User: My target is the ribosome maturation factor RimP from Prosthecochloris aestuarii.

Target sequence: MVEDRLISGIEACVASFSREVSTGKESEIFLVDLAVKAAGRSVKIEVLVDSEQGIVISQCAALSRRIRDMIESDDELQEVYGEVFELMVSSPGLGGPIRHVRQYIRHTGRLLSVRYRDDAGSVHDVTGRLIEVDLAEGHEPFLVLEPVRSGRKKNGSLPPSRLKMMLDRIDKAVVQVEF

Starting minibinder: MLPVYFRRYRDLDGNLRDLEIRNDEEDESYYIVEIFDSDDNLVKKGRVAADFMDEDGDLDLEAILKPFLSDEEIEHILEQ

Modelled complex:
Amino acid sequence: MVEDRLISGIEACVASFSREVSTGKESEIFLVDLAVKAAGRSVKIEVLVDSEQGIVISQCAALSRRIRDMIESDDELQEVYGEVFELMVSSPGLGGPIRHVRQYIRHTGRLLSVRYRDDAGSVHDVTGRLIEVDLAEGHEPFLVLEPVRSGRKKNGSLPPSRLKMMLDRIDKAVVQVEF
Amino acid sequence: MLPVYFRRYRDLDGNLRDLEIRNDEEDESYYIVEIFDSDDNLVKKGRVAADFMDEDGDLDLEAILKPFLSDEEIEHILEQ
């Protein structure tokens, strides 16, 4: 389908642009979200990208041009999309929801609000400082939070210091903006 | 969020135009608006306050373009 061709082409643009501009893993650009929507008689294309170190606007602008050039150079895409379309290329701001596991990397040391499920399926909410992110292959990826608030219990129990969470049990993680 | 927005449209005379909106790199409280002809020549450039987002977080194109284009031109773009 032509839309599938468009999506695959954009994915390839992101991958090839990343290879051209990256100076290491932390600067690799990855696709966070891609949406293709009808907008009246035209199409609206929304591309959300990020990197472990963060992205600057000149990178978004260059990627936008690469995607436009790809659409213009592909006869099937040009026939369907080449006359009228909208394209938005952006990156996440300082705070907000994490949508890609590699986004955790640049938020190490930041305050997160996390909703997760324990082994029994119960849902918990915790706010804590992101101490460690481990995405290495060979084991289940995880993060470690240091809860920010625990008030000392009156029974003399040790204060909680760290909470290890497997990423596949996290339902939502939101980066908090600190002033 | 540092959006780079692009839109290809036909103007009132039927000519293809490329519109690009992005944050001013020197001051993120502003957008830079550029319009190009089909040969990539810059035909119009402007700068507006970057507080023209609608309630869904999308750019308010009508508000952003109002300093640069007539109401008729803007409506023509939005109808596409």
């Amino acid at each position: 389908m032509v839309e599938d061709r468009l999506i695959s082409g954009i994915e390839a643009c992101v991958a090839s642009f990343s290879r051209e501009v990256s100076t290491g893993k932390e600067s690799e650009i990855f696709l966070v979200d891609l949406a293709v929507k009808a907008a009246g008689r035209s199409v609206k294309i929304e591309v959300l990208v990020d990197s472990e170190q963060g992205i600057v606007i000149s990178q978004c602008a260059a990627l936008s041009r690469r995607i436009r050039d790809m659409i213009e150079s592909d006869d099937e895409l040009q026939e369907v999309y080449g006359e009228v379309f909208e394209l938005m290329v952006s990156s996440p701001g300082l705070g907000g929801p994490i949508r890609h596991v590699r986004q955790y990397i640049r938020h190490t040391g930041r305050l997160l609000s996390v909703r997760y499920r324990d082994d029994a399926g119960s849902v918990h909410d915790v706010t804590g400082r992101l101490i460690e992110v481990d995405l290495a292959e060979g084991h289940e990826p995880f993060l470690v939070l240091e809860p920010v608030r625990s008030g000392r219990k009156k029974n003399g129990s040790l204060p909680p210091s760290r909470l290890k969470m497997m990423l596949d049990r996290i339902d939502k993680a939101v980066v908090q903006v600190e002033f | 969020m540092l959006p780079v927005y692009f839109r290809r449209y036909r103007d009132l005379d039927g000519n293809l135009r490329d519109l690009e909106i992005r944050n001013d790199e020197e001051d993120e409280s502003y957008y830079i608006v550029e319009i190009f002809d089909s040969d990539d020549n810059l035909v119009k450039k402007g700068r507006v306050a970057a507080d023209f987002m609608d309630e869904d977080g999308d750019l308010d194109l009508e508000a952003i373009l109002k300093p640069f284009l007539s109401d008729e031109e803007i409506e023509h773009i939005l109808e596409q």

How does this design sit on the target?

Expert: The structures and binding effects here are model predictions, so experiments might show something different. The binder's first strand pairs with a target strand, with backbone hydrogen bonds from binder Val4, Phe6 and Arg8 to target Val89, Leu87 and Phe85. Binder Val4 and Phe6 also reach the neighboring target helix, while binder Pro3 and Tyr5 rest on target Met88. Binder Arg7, Arg8, Arg10 and Glu20 form salt bridges with target Glu86, Glu72, Glu83 and Arg68, respectively.

User: What does the binder mutation E28L do?

Expert: Binder Glu28 lies in a loop and has no lasting contact with the target. The modelled interface improves, and this mutant becomes the running best. The leucine only grazes target Ile57, which binder Val4 stops touching. A nonpolar side chain may suit that neighborhood better than a charge, though the contacts explain little.

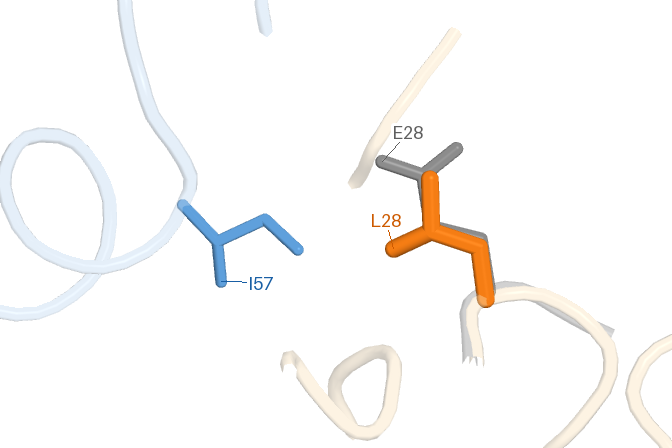
E28L near target Ile57, with the old side chain gray, the new one orange and target residues blue. Throughout, dashed lines are the polar contacts of just the one model drawn; the text counts only contacts that most of the models share.

User: What about D51N?

Expert: Binder Asp51 is another loop residue without a regular target partner. The mutation is predicted to be neutral and is not kept. Asparagine finds no partner either, which probably explains why removing the charge matters so little.

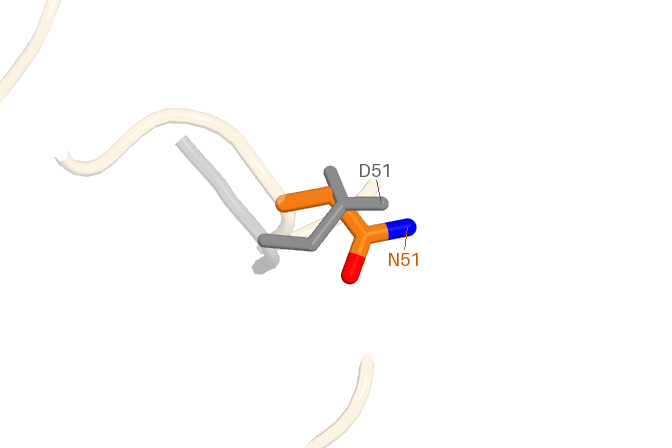
D51N, with no target residue near enough to draw.

User: How does F6K/E25L fare?

Expert: Binder Phe6, in the first strand, nestles against target Arg68, Phe85 and Leu87, and binder loop residue Glu25 leans on target Ile57. The modelled interaction gets far weaker, so the running best stands. The mutant cannot be placed reliably on the target. Trading an aromatic ring for a positive charge beside target Arg68 is a plausible cause, but the two mutations are not separated.

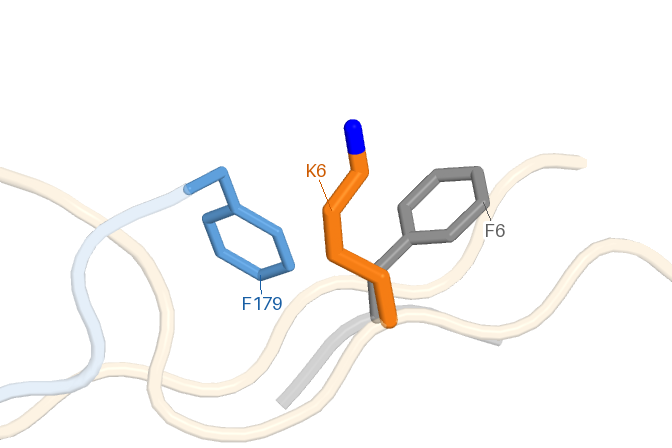
F6K, with the old binder overlaid on the new pose and target Phe179 drawn.

User: And F6Y/N23E?

Expert: This changes the same phenylalanine along with binder Asn23, which brushes target Ile57 from the second strand. The modelled interface deteriorates, and the pair is dropped. Both new residues keep the old contacts, but binder Arg8 loses its salt bridge to target Glu72 and its backbone bond to target Phe85. The added hydroxyl might disturb the strand pairing, although the new glutamate could also be responsible.

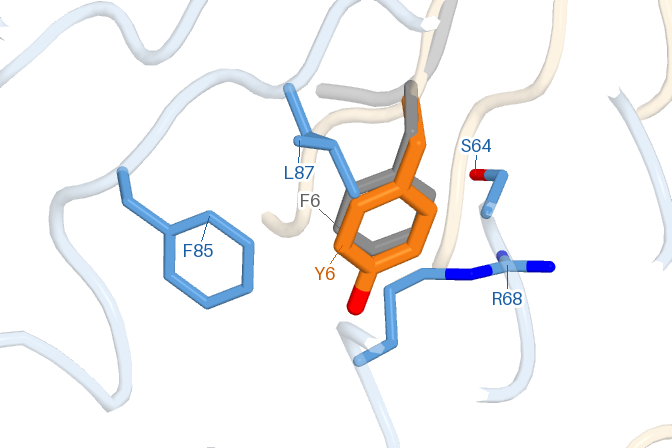
F6Y among target Ser64, Arg68, Phe85 and Leu87.

User: What happens with M1H/V4E?

Expert: Binder Met1 lightly touches target Ser91, Pro92 and Gly93, while binder Val4 sits against Cys60 and Ala61 of the target helix. The pair is predicted to be deleterious and is set aside. Histidine adds backbone hydrogen bonds to target Ser91 and Pro92, and glutamate retains the strand pairing. Burying a charge in valine's largely nonpolar site may outweigh those gains, though neither mutation is tested alone.

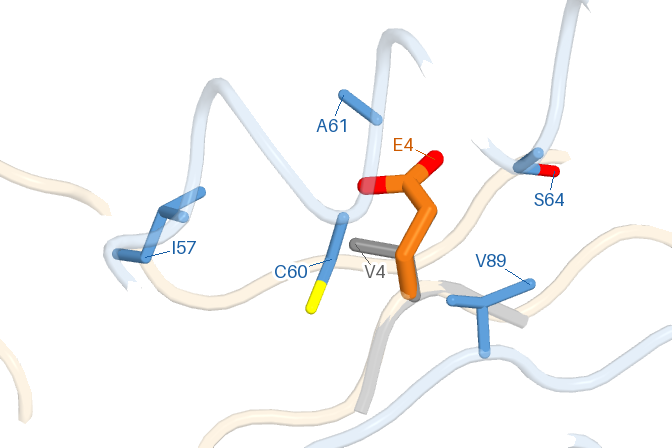
V4E beside target Ile57, Cys60, Ala61, Ser64 and Val89.

User: What does R7W/E25I give?

Expert: Binder Arg7, in the first strand, forms a salt bridge with target Glu86, and binder Glu25 contacts target Ile57. The modelled interaction gets weaker, so neither mutation is kept. Tryptophan hydrogen-bonds to target Glu86, but binder Tyr5 loses its hold on that residue, and the new isoleucine only skims target Ile57. The missing charge pair may be part of the cost.

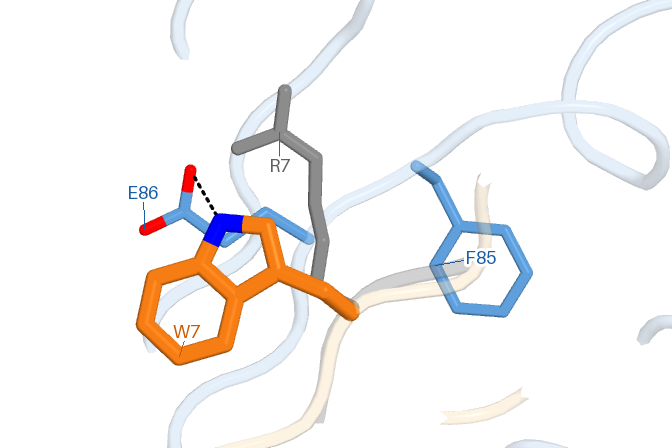
R7W next to target Phe85 and Glu86.

User: And R7K alone?

Expert: This again replaces the arginine paired with target Glu86. The modelled interface is essentially unchanged, and the running best keeps arginine. Lysine makes the same salt bridge, suggesting that either positive side chain serves.

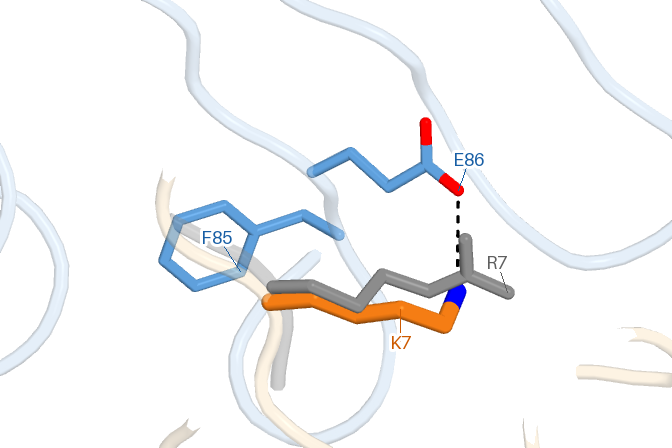
R7K next to target Phe85 and Glu86.

User: How about R7I/R8H?

Expert: Binder Arg7 pairs with target Glu86, and its strand neighbor Arg8 pairs with target Glu72 and touches target Glu83. The modelled interface deteriorates, and the mutant is discarded. Isoleucine still touches target Glu86 and histidine hydrogen-bonds to target Glu72, but both salt bridges vanish, as does that between binder Glu20 and target Arg68. This acidic patch probably prefers positive partners, though each mutation's share is unknown.

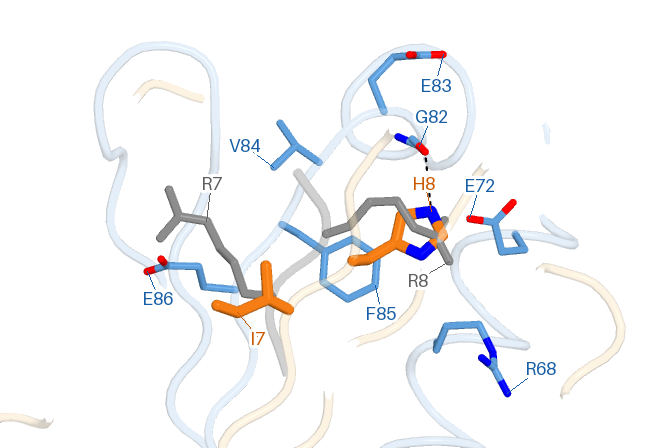
R7I/R8H with target Arg68, Glu72 and the stretch from Gly82 to Glu86.

User: What comes of F6Y/R22E?

Expert: Binder Phe6 lies among target Arg68, Phe85 and Leu87, and binder Arg22 rests on target Ile57 from the second strand. The combination is predicted to be deleterious and is not carried forward. Both replacements keep their partners, so the contacts offer no clear explanation. Tyrosine appears in two unfavorable mutants, hinting that its hydroxyl fits poorly, but each carries a second mutation.

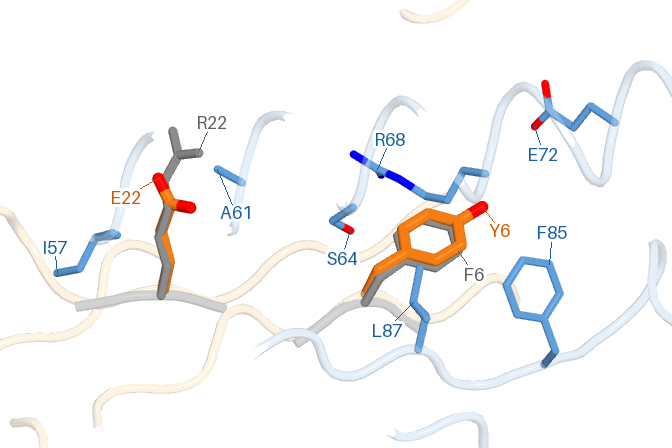
F6Y/R22E with target residues including Ile57, Arg68, Phe85 and Leu87.

User: What about R7K/D58N?

Expert: Binder Arg7 pairs with target Glu86. Binder Asp58, in a loop, forms a salt bridge with target Lys44 but also lies near the negative target Glu46. The modelled interaction gets slightly stronger, making this the running best. Lysine preserves its bridge, while asparagine only faintly touches target Lys44 and Glu46. Since R7K alone is neutral, the small gain probably comes from D58N, perhaps through relief of charge repulsion.

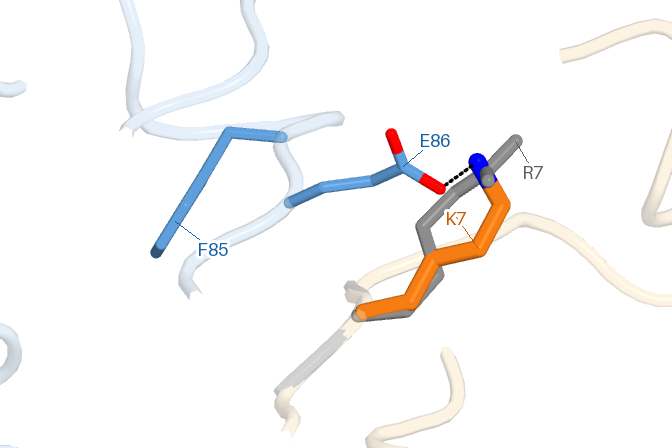
The R7K mutation of this pair, with target Phe85 and Glu86.

User: What if K7R restores the arginine?

Expert: Binder Lys7 now holds the salt bridge to target Glu86. The reversal is predicted to be neutral, so lysine stays. Arginine forms that bridge too, supporting the idea that charge matters more here than exact shape.

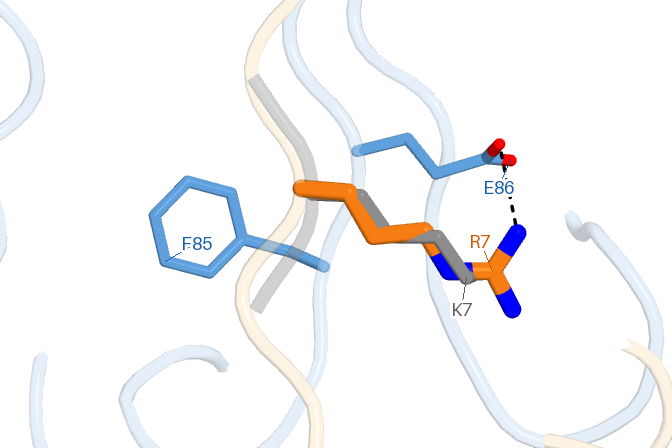
K7R beside target Phe85 and Glu86.

User: How does N23Q/E79S do?

Expert: Binder Asn23 just reaches target Ile57, and Glu79, in the binder's second helix, has no consistent target contact. The modelled interaction stays about as strong, and the running best is unchanged. Glutamine likewise grazes target Ile57 and serine has no stable partner, so both positions seem peripheral in this design.

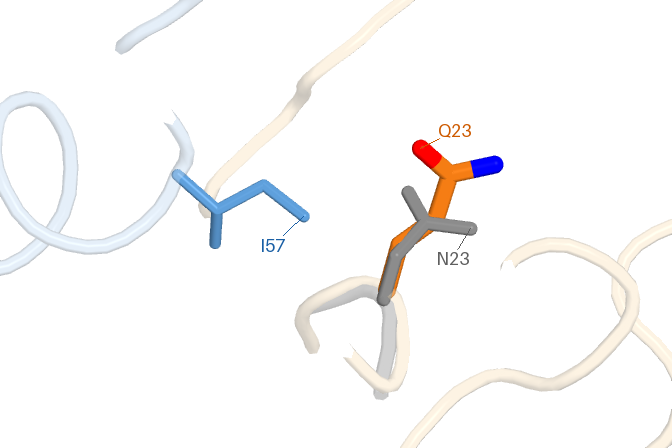
N23Q near target Ile57.

User: And F6E/K7R?

Expert: Binder Phe6 fills the site formed by target Arg68, Phe85 and Leu87, and binder Lys7 pairs with target Glu86. The modelled interface deteriorates sharply, and the mutant is rejected. No trustworthy arrangement of the complex emerges. Because K7R alone is neutral, F6E is the likely cause: glutamate presumably cannot replace the ring's nonpolar packing, even with a target arginine nearby.

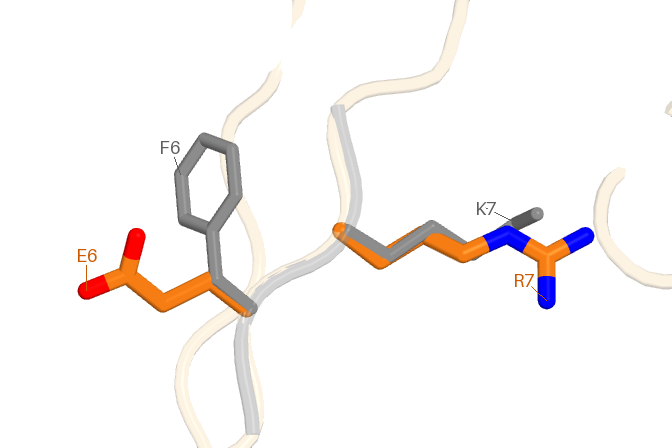
F6E/K7R, with the old binder overlaid on the new pose and no target residue near enough to draw.

User: What does P3I/E25P do?

Expert: Binder Pro3, in the first strand, rests on target Met88. Binder Glu25 touches target Ile57 and hydrogen-bonds to the backbone of target Ser58. The modelled interface improves greatly, and this becomes the running best.

Isoleucine contacts both target Met88 and Ser90, and the new proline stays against target Ile57. Binder Leu2 gains a contact with target Val56 and a backbone bond to target Ser91, and binder Val4 regains target Ile57, although binder Arg8 loses its backbone bond to target Phe85. Isoleucine suits a strand better than proline and may let the pairing extend at this end, while proline may stiffen the loop. Either or both could account for the gain.

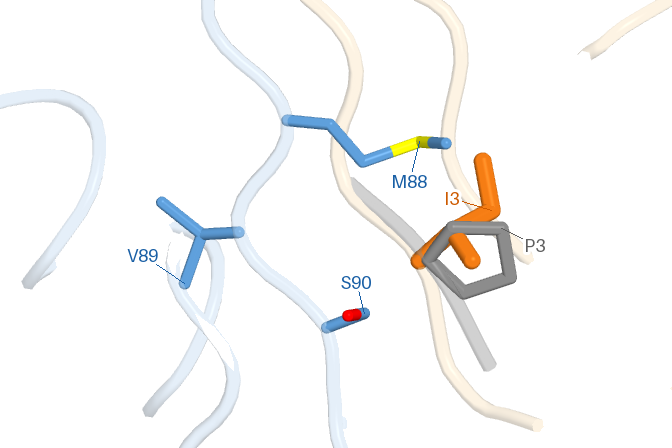
P3I alongside target Met88, Val89 and Ser90.

User: What about M1E?

Expert: Binder Met1, at the tip of the chain, now lies against target Ser90. The mutation is predicted to be neutral and is not adopted. Glutamate keeps that contact, though a few others lapse elsewhere. The terminus is probably exposed enough to tolerate a charge.

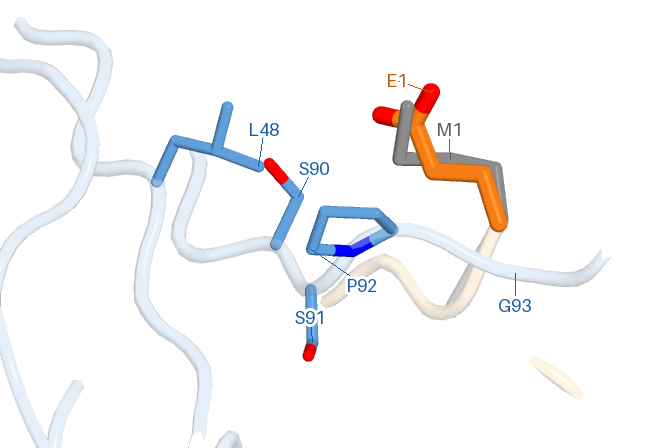
M1E with target Leu48, Ser90, Ser91, Pro92 and Gly93.

User: Which design is best overall, and what does this target want from a binder?

Expert: The best carries P3I/R7K/E25P/E28L/D58N. Its interface is confidently modelled, and its predicted interaction is far stronger than that of the starting design.

Final sequence: MLIVYFKRYRDLDGNLRDLEIRNDPEDLSYYIVEIFDSDDNLVKKGRVAADFMDEDGNLDLEAILKPFLSDEEIEHILEQ

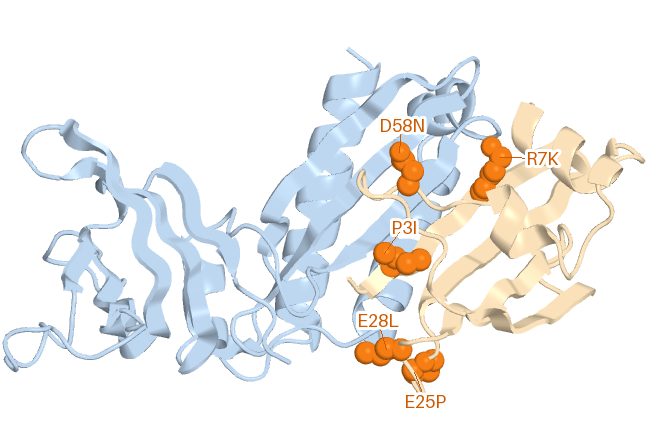
The final complex, with the target pale blue, the binder pale orange and side chains that differ from the start as orange spheres.

The predictions favor a binder strand paired along target Leu87 to Ser91, with nonpolar side chains on both faces. Binder Leu2 and Val4 cover the patch around target Ile57, binder Ile3 and Tyr5 cover target Met88, and binder Phe6 sits against target Arg68, Phe85 and Leu87.

They also favor matched charges: lysine or arginine at binder position 7 for target Glu86, binder Arg8 and Arg10 for target Glu72 and Glu83, and binder Glu20 for target Arg65 and Arg68. In the binder's loops they prefer Leu28, an uncharged Asn58 near target Glu46, and Pro25, which is tested only together with Ile3.

The clearest thing to avoid is a charge at binder position 6. Tyrosine there, glutamate at position 4 and loss of the positive charges at positions 7 and 8 also look unfavorable in the predictions, though that evidence comes only from paired mutations.